Target: a Rieske domain-containing protein from unclassified candidate division Zixibacteria, possibly a single domain of it.

Target sequence: MSNFITVAKTQELKPGFIRSFQVKGKSIALYNCNGKFYATSNICQHEGGFLDEGELTGNVIMCPLHGWEYNVETGECLTAPGADLRTYSLQIVGDEIQIAVE

Starting minibinder: DGLSLEERVERLYRKHARAFLRFLENLTRRTLRALGIDPDDERAREAVFERLSRKRGKAFMRNLVRAARAEQ

A model of the two together, with the target as the first chain:
Amino acid sequence: MSNFITVAKTQELKPGFIRSFQVKGKSIALYNCNGKFYATSNICQHEGGFLDEGELTGNVIMCPLHGWEYNVETGECLTAPGADLRTYSLQIVGDEIQIAVE
Amino acid sequence: DGLSLEERVERLYRKHARAFLRFLENLTRRTLRALGIDPDDERAREAVFERLSRKRGKAFMRNLVRAARAEQ
């Protein structure tokens, strides 16, 4: 079991917004989708665009470089089957958002 | 010595701009279809493309600058 690391507090990320964090050398995106939080790699699988600057609609993030789309809950790439994003385990403890990174 | 930040941004722009424009064109047609407008209507395409280009061009350029800084 990986150790959870606090990356933000729930009130710091409004619904519909994205924040990225460097955790153990990885760029990780944190999304608030209508009060539910998810975490994925911040790096688009296509050409390395930063997803935290993309367009979040519901549970779908669209990369700002070339519009590749991913489901942030599952990591599934909706544009190119098989090019899925890594997702990270996330828990809320009090008002702390914690992510497990290997 | 490597490239300046400006030179790195220009290189990344040249690498990505064509695919970005194709993305904007595809997004424009998708938007028109969602609105019930003929995606081949030239005036509607031009208007929607301009609006999307302004909004998404800012995010695109911020992404290029951020990528260029990360290369250093």

All structures and changes in binding described here are computed predictions, not measurements.

## Trial 1: position 66

What does R66Q do in the binder's second helix?

Prediction: The variant comes out far behind. Arg66 lies against the target's Phe50 and forms salt bridges with its Asp52 and Glu53. With neutral glutamine, no reliable binding pose emerges, suggesting that this acidic patch needs a positive partner.

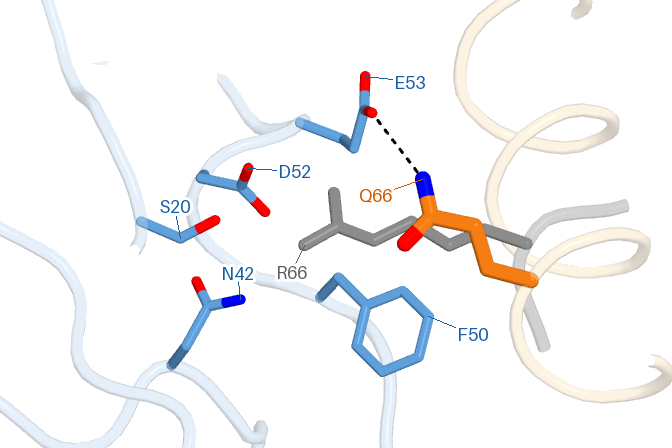
R66Q near the target's Phe50, Asp52 and Glu53, with the old side chain gray, the new one orange and target residues blue. Dashes in these pictures mark polar contacts in a single prediction; a bond that most other predictions lack is treated as absent in the text.

## Trial 2: position 23

How does F23E, in the first helix, fare?

Prediction: It falls far behind. The binder's Phe23 covers the target's Met62, His66 and Gly67, and with glutamate the complex cannot be modelled confidently. A charged group is probably a poor substitute for a ring on this surface.

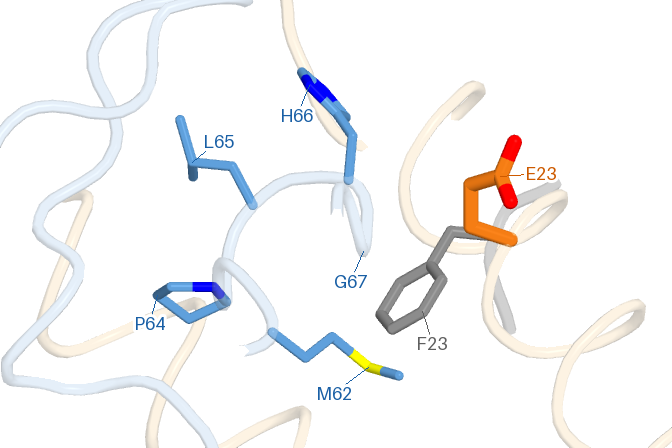
F23E with the target's Met62, His66 and Gly67.

## Trial 3: position 56

What follows from R56K in the second helix?

Prediction: The two designs come out about level. Arg56 rests against the target's Glu55, and lysine forms a salt bridge with it. Either positive side chain seems to serve in this sequence.

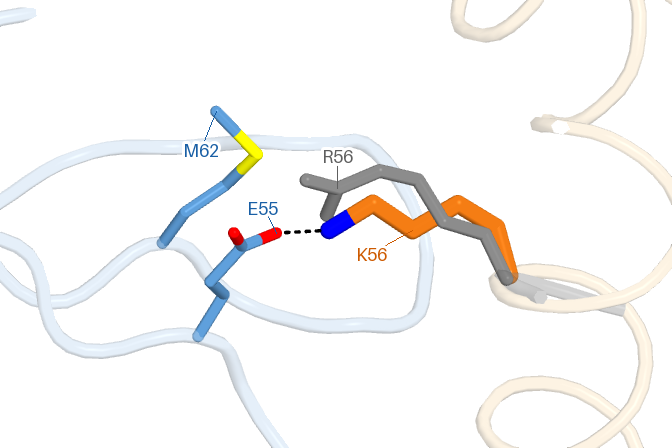
R56K with the target's Glu55 and Met62.

## Trial 4: position 16

Does H16Q, in the first helix, make a difference?

Prediction: It finishes roughly even with the parent sequence. The binder's His16 touches the target's Glu47 and His66 and hydrogen-bonds to the latter. Glutamine keeps only the hydrogen bond, which may be what matters most here.

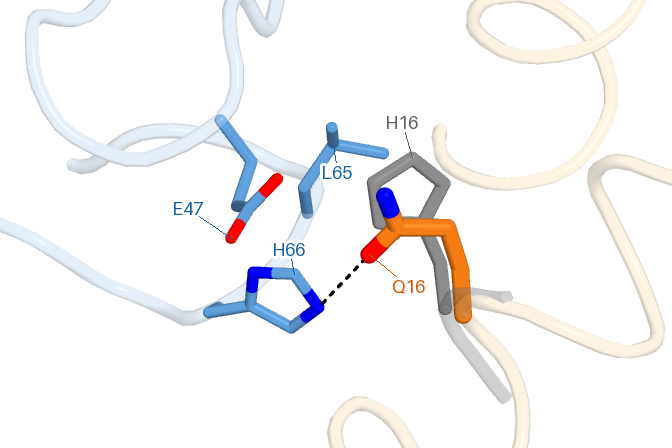
H16Q with the target's Glu47 and His66.

## Trial 5: positions 63 and 66

What happens with N63G/R66P in the second helix?

Prediction: The pair lands far behind, with no dependable pose. The binder's Asn63 sits against the target's Gly49, Phe50, Pro64 and Leu65, hydrogen-bonding to Glu53 and the Phe50 backbone. Both this side chain and Arg66 are removed, and glycine and proline tend to destabilize helices. Their separate effects are unknown.

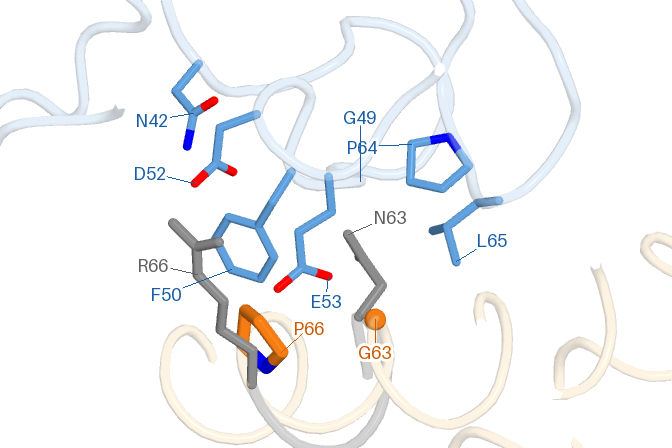
N63G/R66P laid onto the parent's pose, near the target's Phe50, Asp52, Glu53 and Pro64.

## Trial 6: position 23

Where does F23Y leave the design?

Prediction: About level. Tyrosine covers the target's Met62, His66 and Gly67 just as phenylalanine does. The ring appears to do the work, with no evident gain from the hydroxyl.

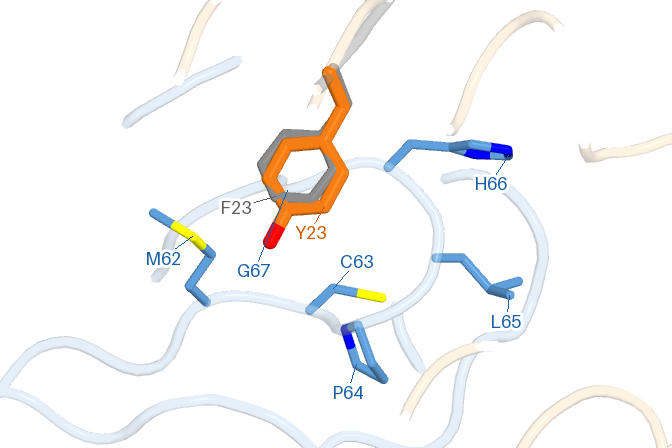
F23Y with the target's Met62, His66 and Gly67.

## Trial 7: position 56

How does R56F compare?

Prediction: It comes out behind. Phenylalanine still touches the target's Glu55 and also reaches its Met62, but the added packing apparently cannot make up for losing a positive charge beside the glutamate.

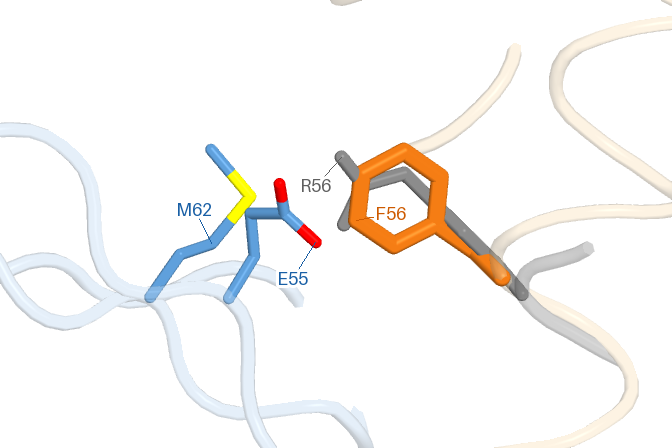
R56F with the target's Glu55 and Met62.

## Trial 8: position 19

What does A19E do in the first helix?

Prediction: This variant comes out ahead and becomes the parent sequence. Ala19 only touches the target's His66. Glutamate keeps that contact and reaches far enough to hydrogen-bond to the target's His46, which seems to outweigh the like charge of the target's nearby Glu47.

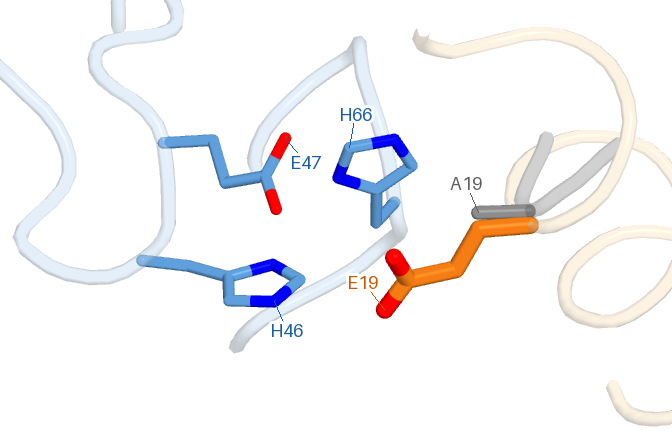
A19E with the target's His46, Glu47 and His66.

## Trial 9: positions 16 and 67

How does H16N/A67M, with a mutation in each helix, fare?

Prediction: The pair moves ahead, and both mutations are carried forward. Asn16 gives up histidine's contact with the target's Glu47, but stays against the target's His66 and adds a backbone hydrogen bond to the existing one. Where Ala67 grazes the target's Phe50, methionine spreads across Gly48, Phe50 and Leu65. The binder's Arg66 loses a hydrogen bond to the target's Ser20. Either mutation, or both, could account for the gain.

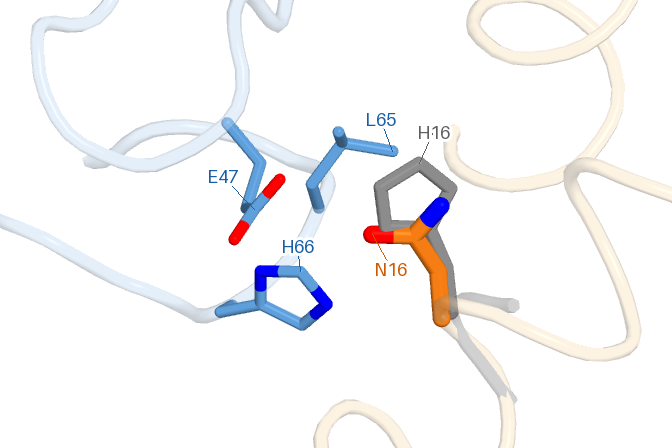
H16N with the target's Glu47, Leu65 and His66.

## Trial 10: positions 30 and 67

What comes of R30Q/M67L, again spanning both helices?

Prediction: It ends up behind. Gln30 has no lasting target contact to replace arginine's salt bridge with the target's Glu69. Leu67 touches the target's Gly48 and Phe50 but misses Leu65, and the binder's Asn63 loses a backbone hydrogen bond to the target's Glu53. Lost charge and shorter reach are both plausible causes.

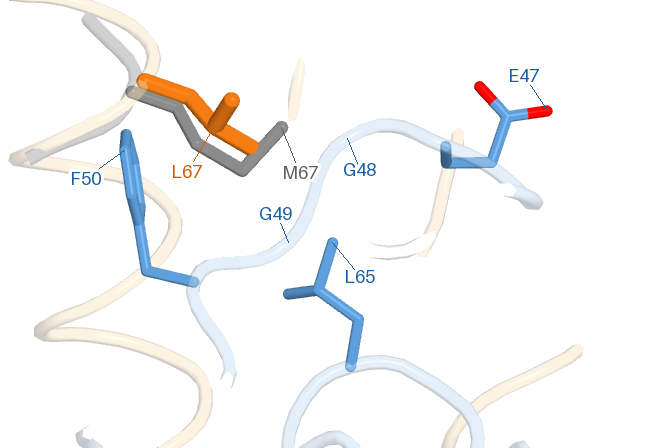
M67L with the target's Gly48, Phe50 and Leu65.

## Trial 11: positions 56 and 66

What is the effect of R56Y/R66L?

Prediction: The design drops far behind. Tyr56 hydrogen-bonds to the target's Glu55 and touches its Met62, while Leu66 still lies against the target's Phe50 and Glu53. However, the arginines' salt bridges to Glu55, Asp52 and Glu53 are gone. The binder's Arg62 gains contact with Glu53 as Asn63 loses its backbone hydrogen bond there. Charge probably matters, though the blame cannot be divided between the mutations.

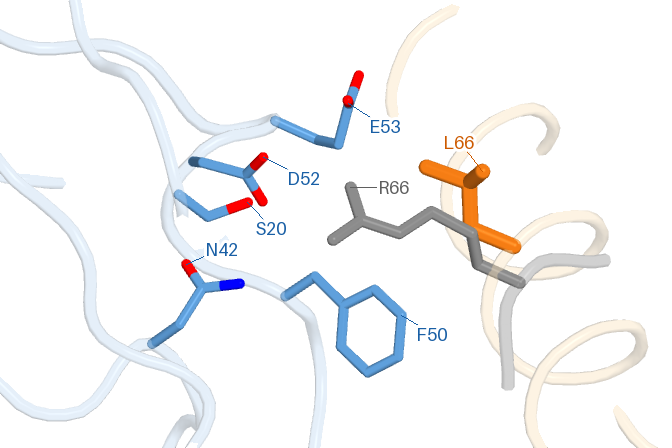
R66L with the target's Phe50, Asp52 and Glu53.

## Trial 12: position 64

How does L64M, in the second helix, turn out?

Prediction: It comes out behind. Methionine settles against the target's Leu65, which leucine only brushes. Next door, the binder's Asn63 loses contact with the target's Gly49 and Pro64, along with its backbone hydrogen bond to Glu53. The new contact may come at the expense of its neighbour's fit.

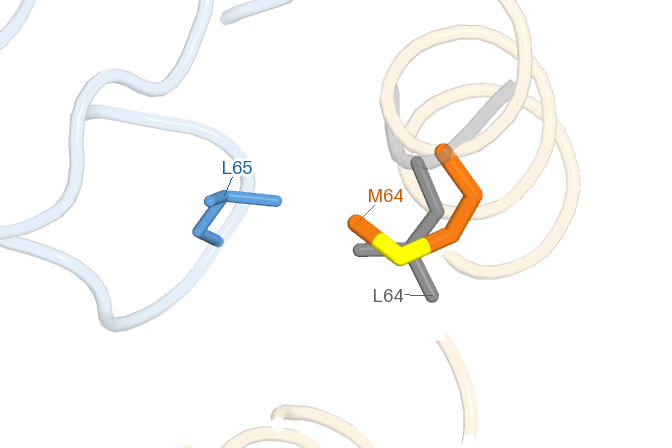
L64M with the target's Leu65.

## Trial 13: position 19

What does the charge reversal E19K do?

Prediction: Lysine puts the design behind. It keeps the contact with the target's His66 and forms a salt bridge with its Glu47, but the hydrogen bond to His46 disappears. So do backbone hydrogen bonds from the binder's Asn16 and Asn63 to the target's His66 and Glu53, respectively. The salt bridge appears to be worth less than what it displaces.

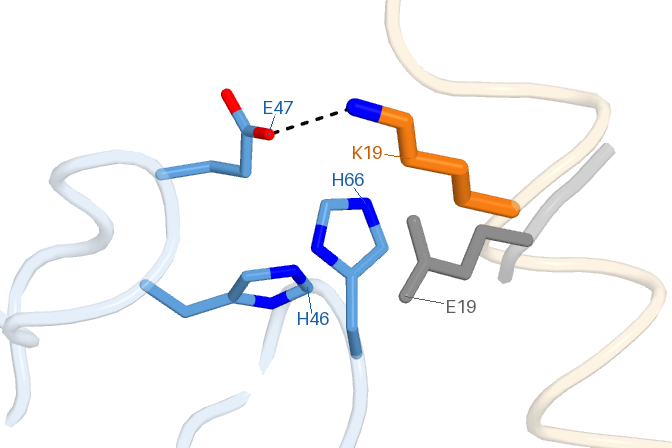
E19K with the target's His46, Glu47 and His66.

## Trial 14: position 63

What happens with N63T?

Prediction: The variant comes out ahead and is the new parent sequence. Threonine keeps asparagine's packing against the target's Gly49, Phe50, Pro64 and Leu65 but drops its hydrogen bonds to Phe50 and Glu53. The binder's Arg62 gains contact with Glu53. Threonine's methyl group may suit this largely nonpolar site, though the contacts alone do not explain the gain.

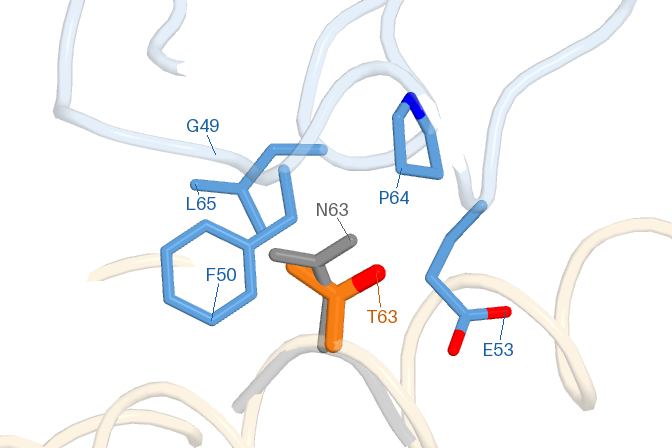
N63T with the target's Gly49, Phe50, Glu53, Pro64 and Leu65.

## Trial 15: position 20

Does F20M, in the first helix, matter?

Prediction: It falls behind. Both side chains only skim the target's Pro64, Leu65 and His66, so direct contacts offer little explanation. The binder's Arg56 loses its packing against the target's Glu55, hinting that Phe20 helps position the helices.

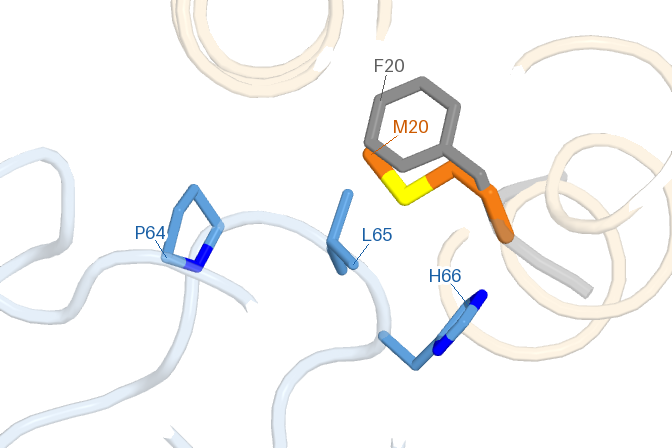
F20M with the target's Pro64, Leu65 and His66.

## Trial 16: position 56

How does R56K fare in the current parent sequence?

Prediction: This time it comes out far behind. Arginine rests against the target's Glu55, whereas the lysine variant yields no trustworthy pose. The same mutation was neutral in trial 3, before H16N/A19E/N63T/A67M entered the binder. The contacts do not explain the difference, but tolerance in one sequence need not transfer to another.

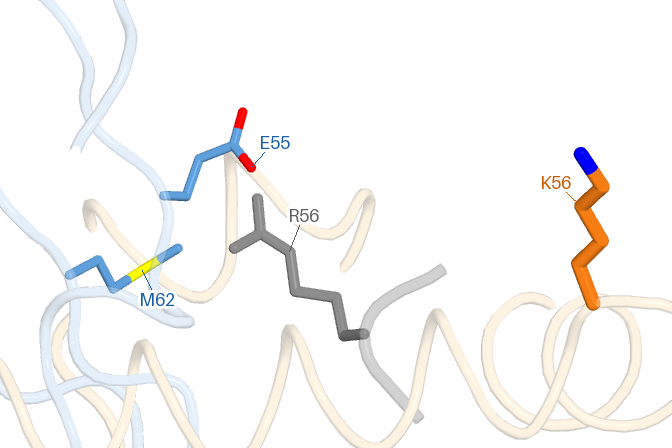
R56K laid onto the parent's pose, with the target's Glu55 and Met62.

## Trial 17: position 59

What does A59T do in the second helix?

Prediction: It finishes behind. Ala59 grazes the target's Glu53 and Pro64. Threonine presses against Pro64, and the binder's Thr63 gains a hydrogen bond to Glu53. However, the binder's Lys55 loses its salt bridge to the target's Glu55, while Arg56 and Arg62 lose their packing against Glu55 and Glu53, respectively. The branched side chain may nudge the helix out of place.

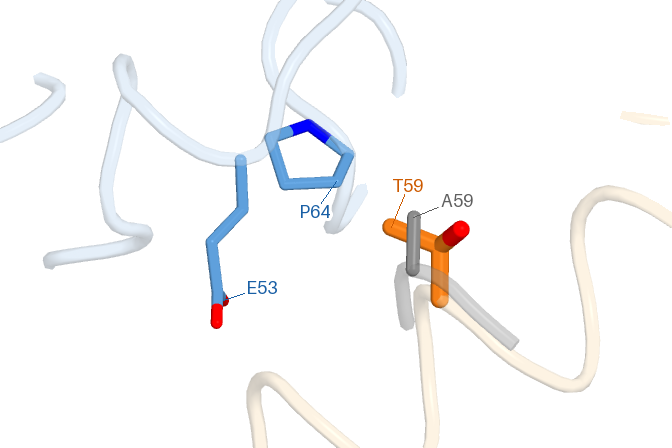
A59T with the target's Glu53 and Pro64.

## Trial 18: position 19

Where does E19S place the design?

Prediction: Behind the parent sequence. Serine still touches the target's His66 but seems too short to hydrogen-bond to its His46. Alanine and lysine also lack that bond, supporting it as the source of glutamate's predicted advantage.

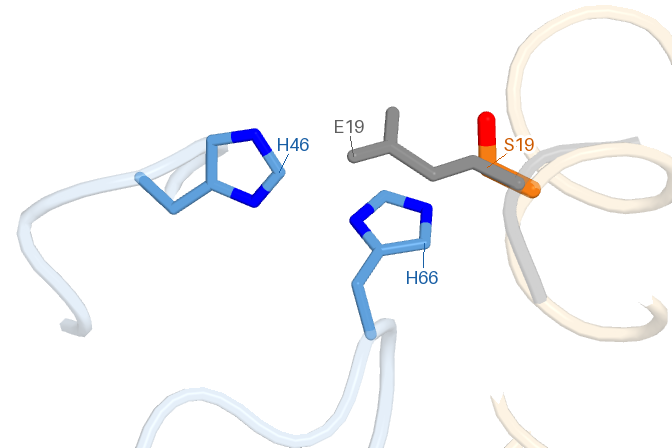
E19S with the target's His46 and His66.

## Trial 19: position 23

How does F23I compare?

Prediction: Isoleucine leaves the design far behind. It touches the target's His66 but loses Met62 and Gly67, and the binder's Glu19 loses its hydrogen bond to the target's His46. Since tyrosine is tolerated and glutamate is not, the site seems to need a broad aromatic ring, with hydrophobicity alone insufficient.

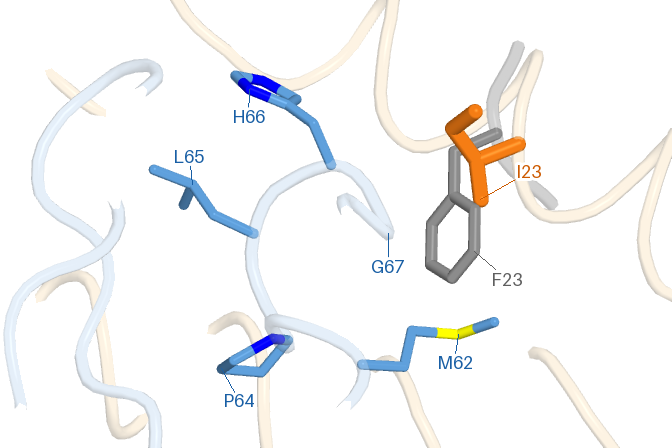
F23I with the target's Met62, His66 and Gly67.

## What the predictions favor

The best design, from trial 14, carries H16N/A19E/N63T/A67M. It comes out far ahead of the starting design in the prediction, and its interface is modelled with confidence.

Final sequence: DGLSLEERVERLYRKNAREFLRFLENLTRRTLRALGIDPDDERAREAVFERLSRKRGKAFMRTLVRMARAEQ

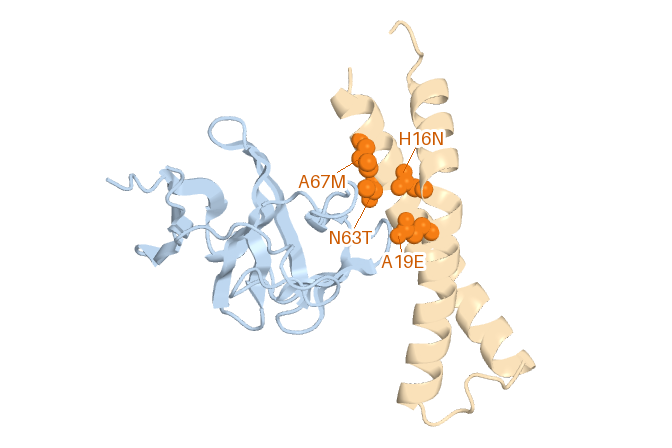
The final complex, with the target pale blue, the binder pale orange and side chains that differ from the start as orange spheres.

On the binder's first helix, the predictions favor an aromatic ring at 23 over the target's Met62, His66 and Gly67, and glutamate at 19 to reach the target's His46. Position 16 accepts hydrogen-bonding side chains facing the target's His66.

On the second helix, they favor compact threonine at 63 against the target's Gly49, Phe50, Pro64 and Leu65. Methionine at 67 extends this packing, although it was never tested alone. The binder's Phe60 also touches Leu65 but was not varied.

The target's acidic residues call for positive partners, most clearly Arg66 for Asp52 and Glu53, and Arg56 beside Glu55. The binder's Lys15, Arg30, Lys55 and Arg62 pair with the target's Glu47, Glu69, Glu55 and Glu53, respectively, though their individual value is untested.

The predictions argue against removing the ring at binder position 23, replacing Arg56 or Arg66, or disturbing the lightly contacting Phe20, Ala59 and Leu64. A new contact is a poor bargain when it costs established ones nearby.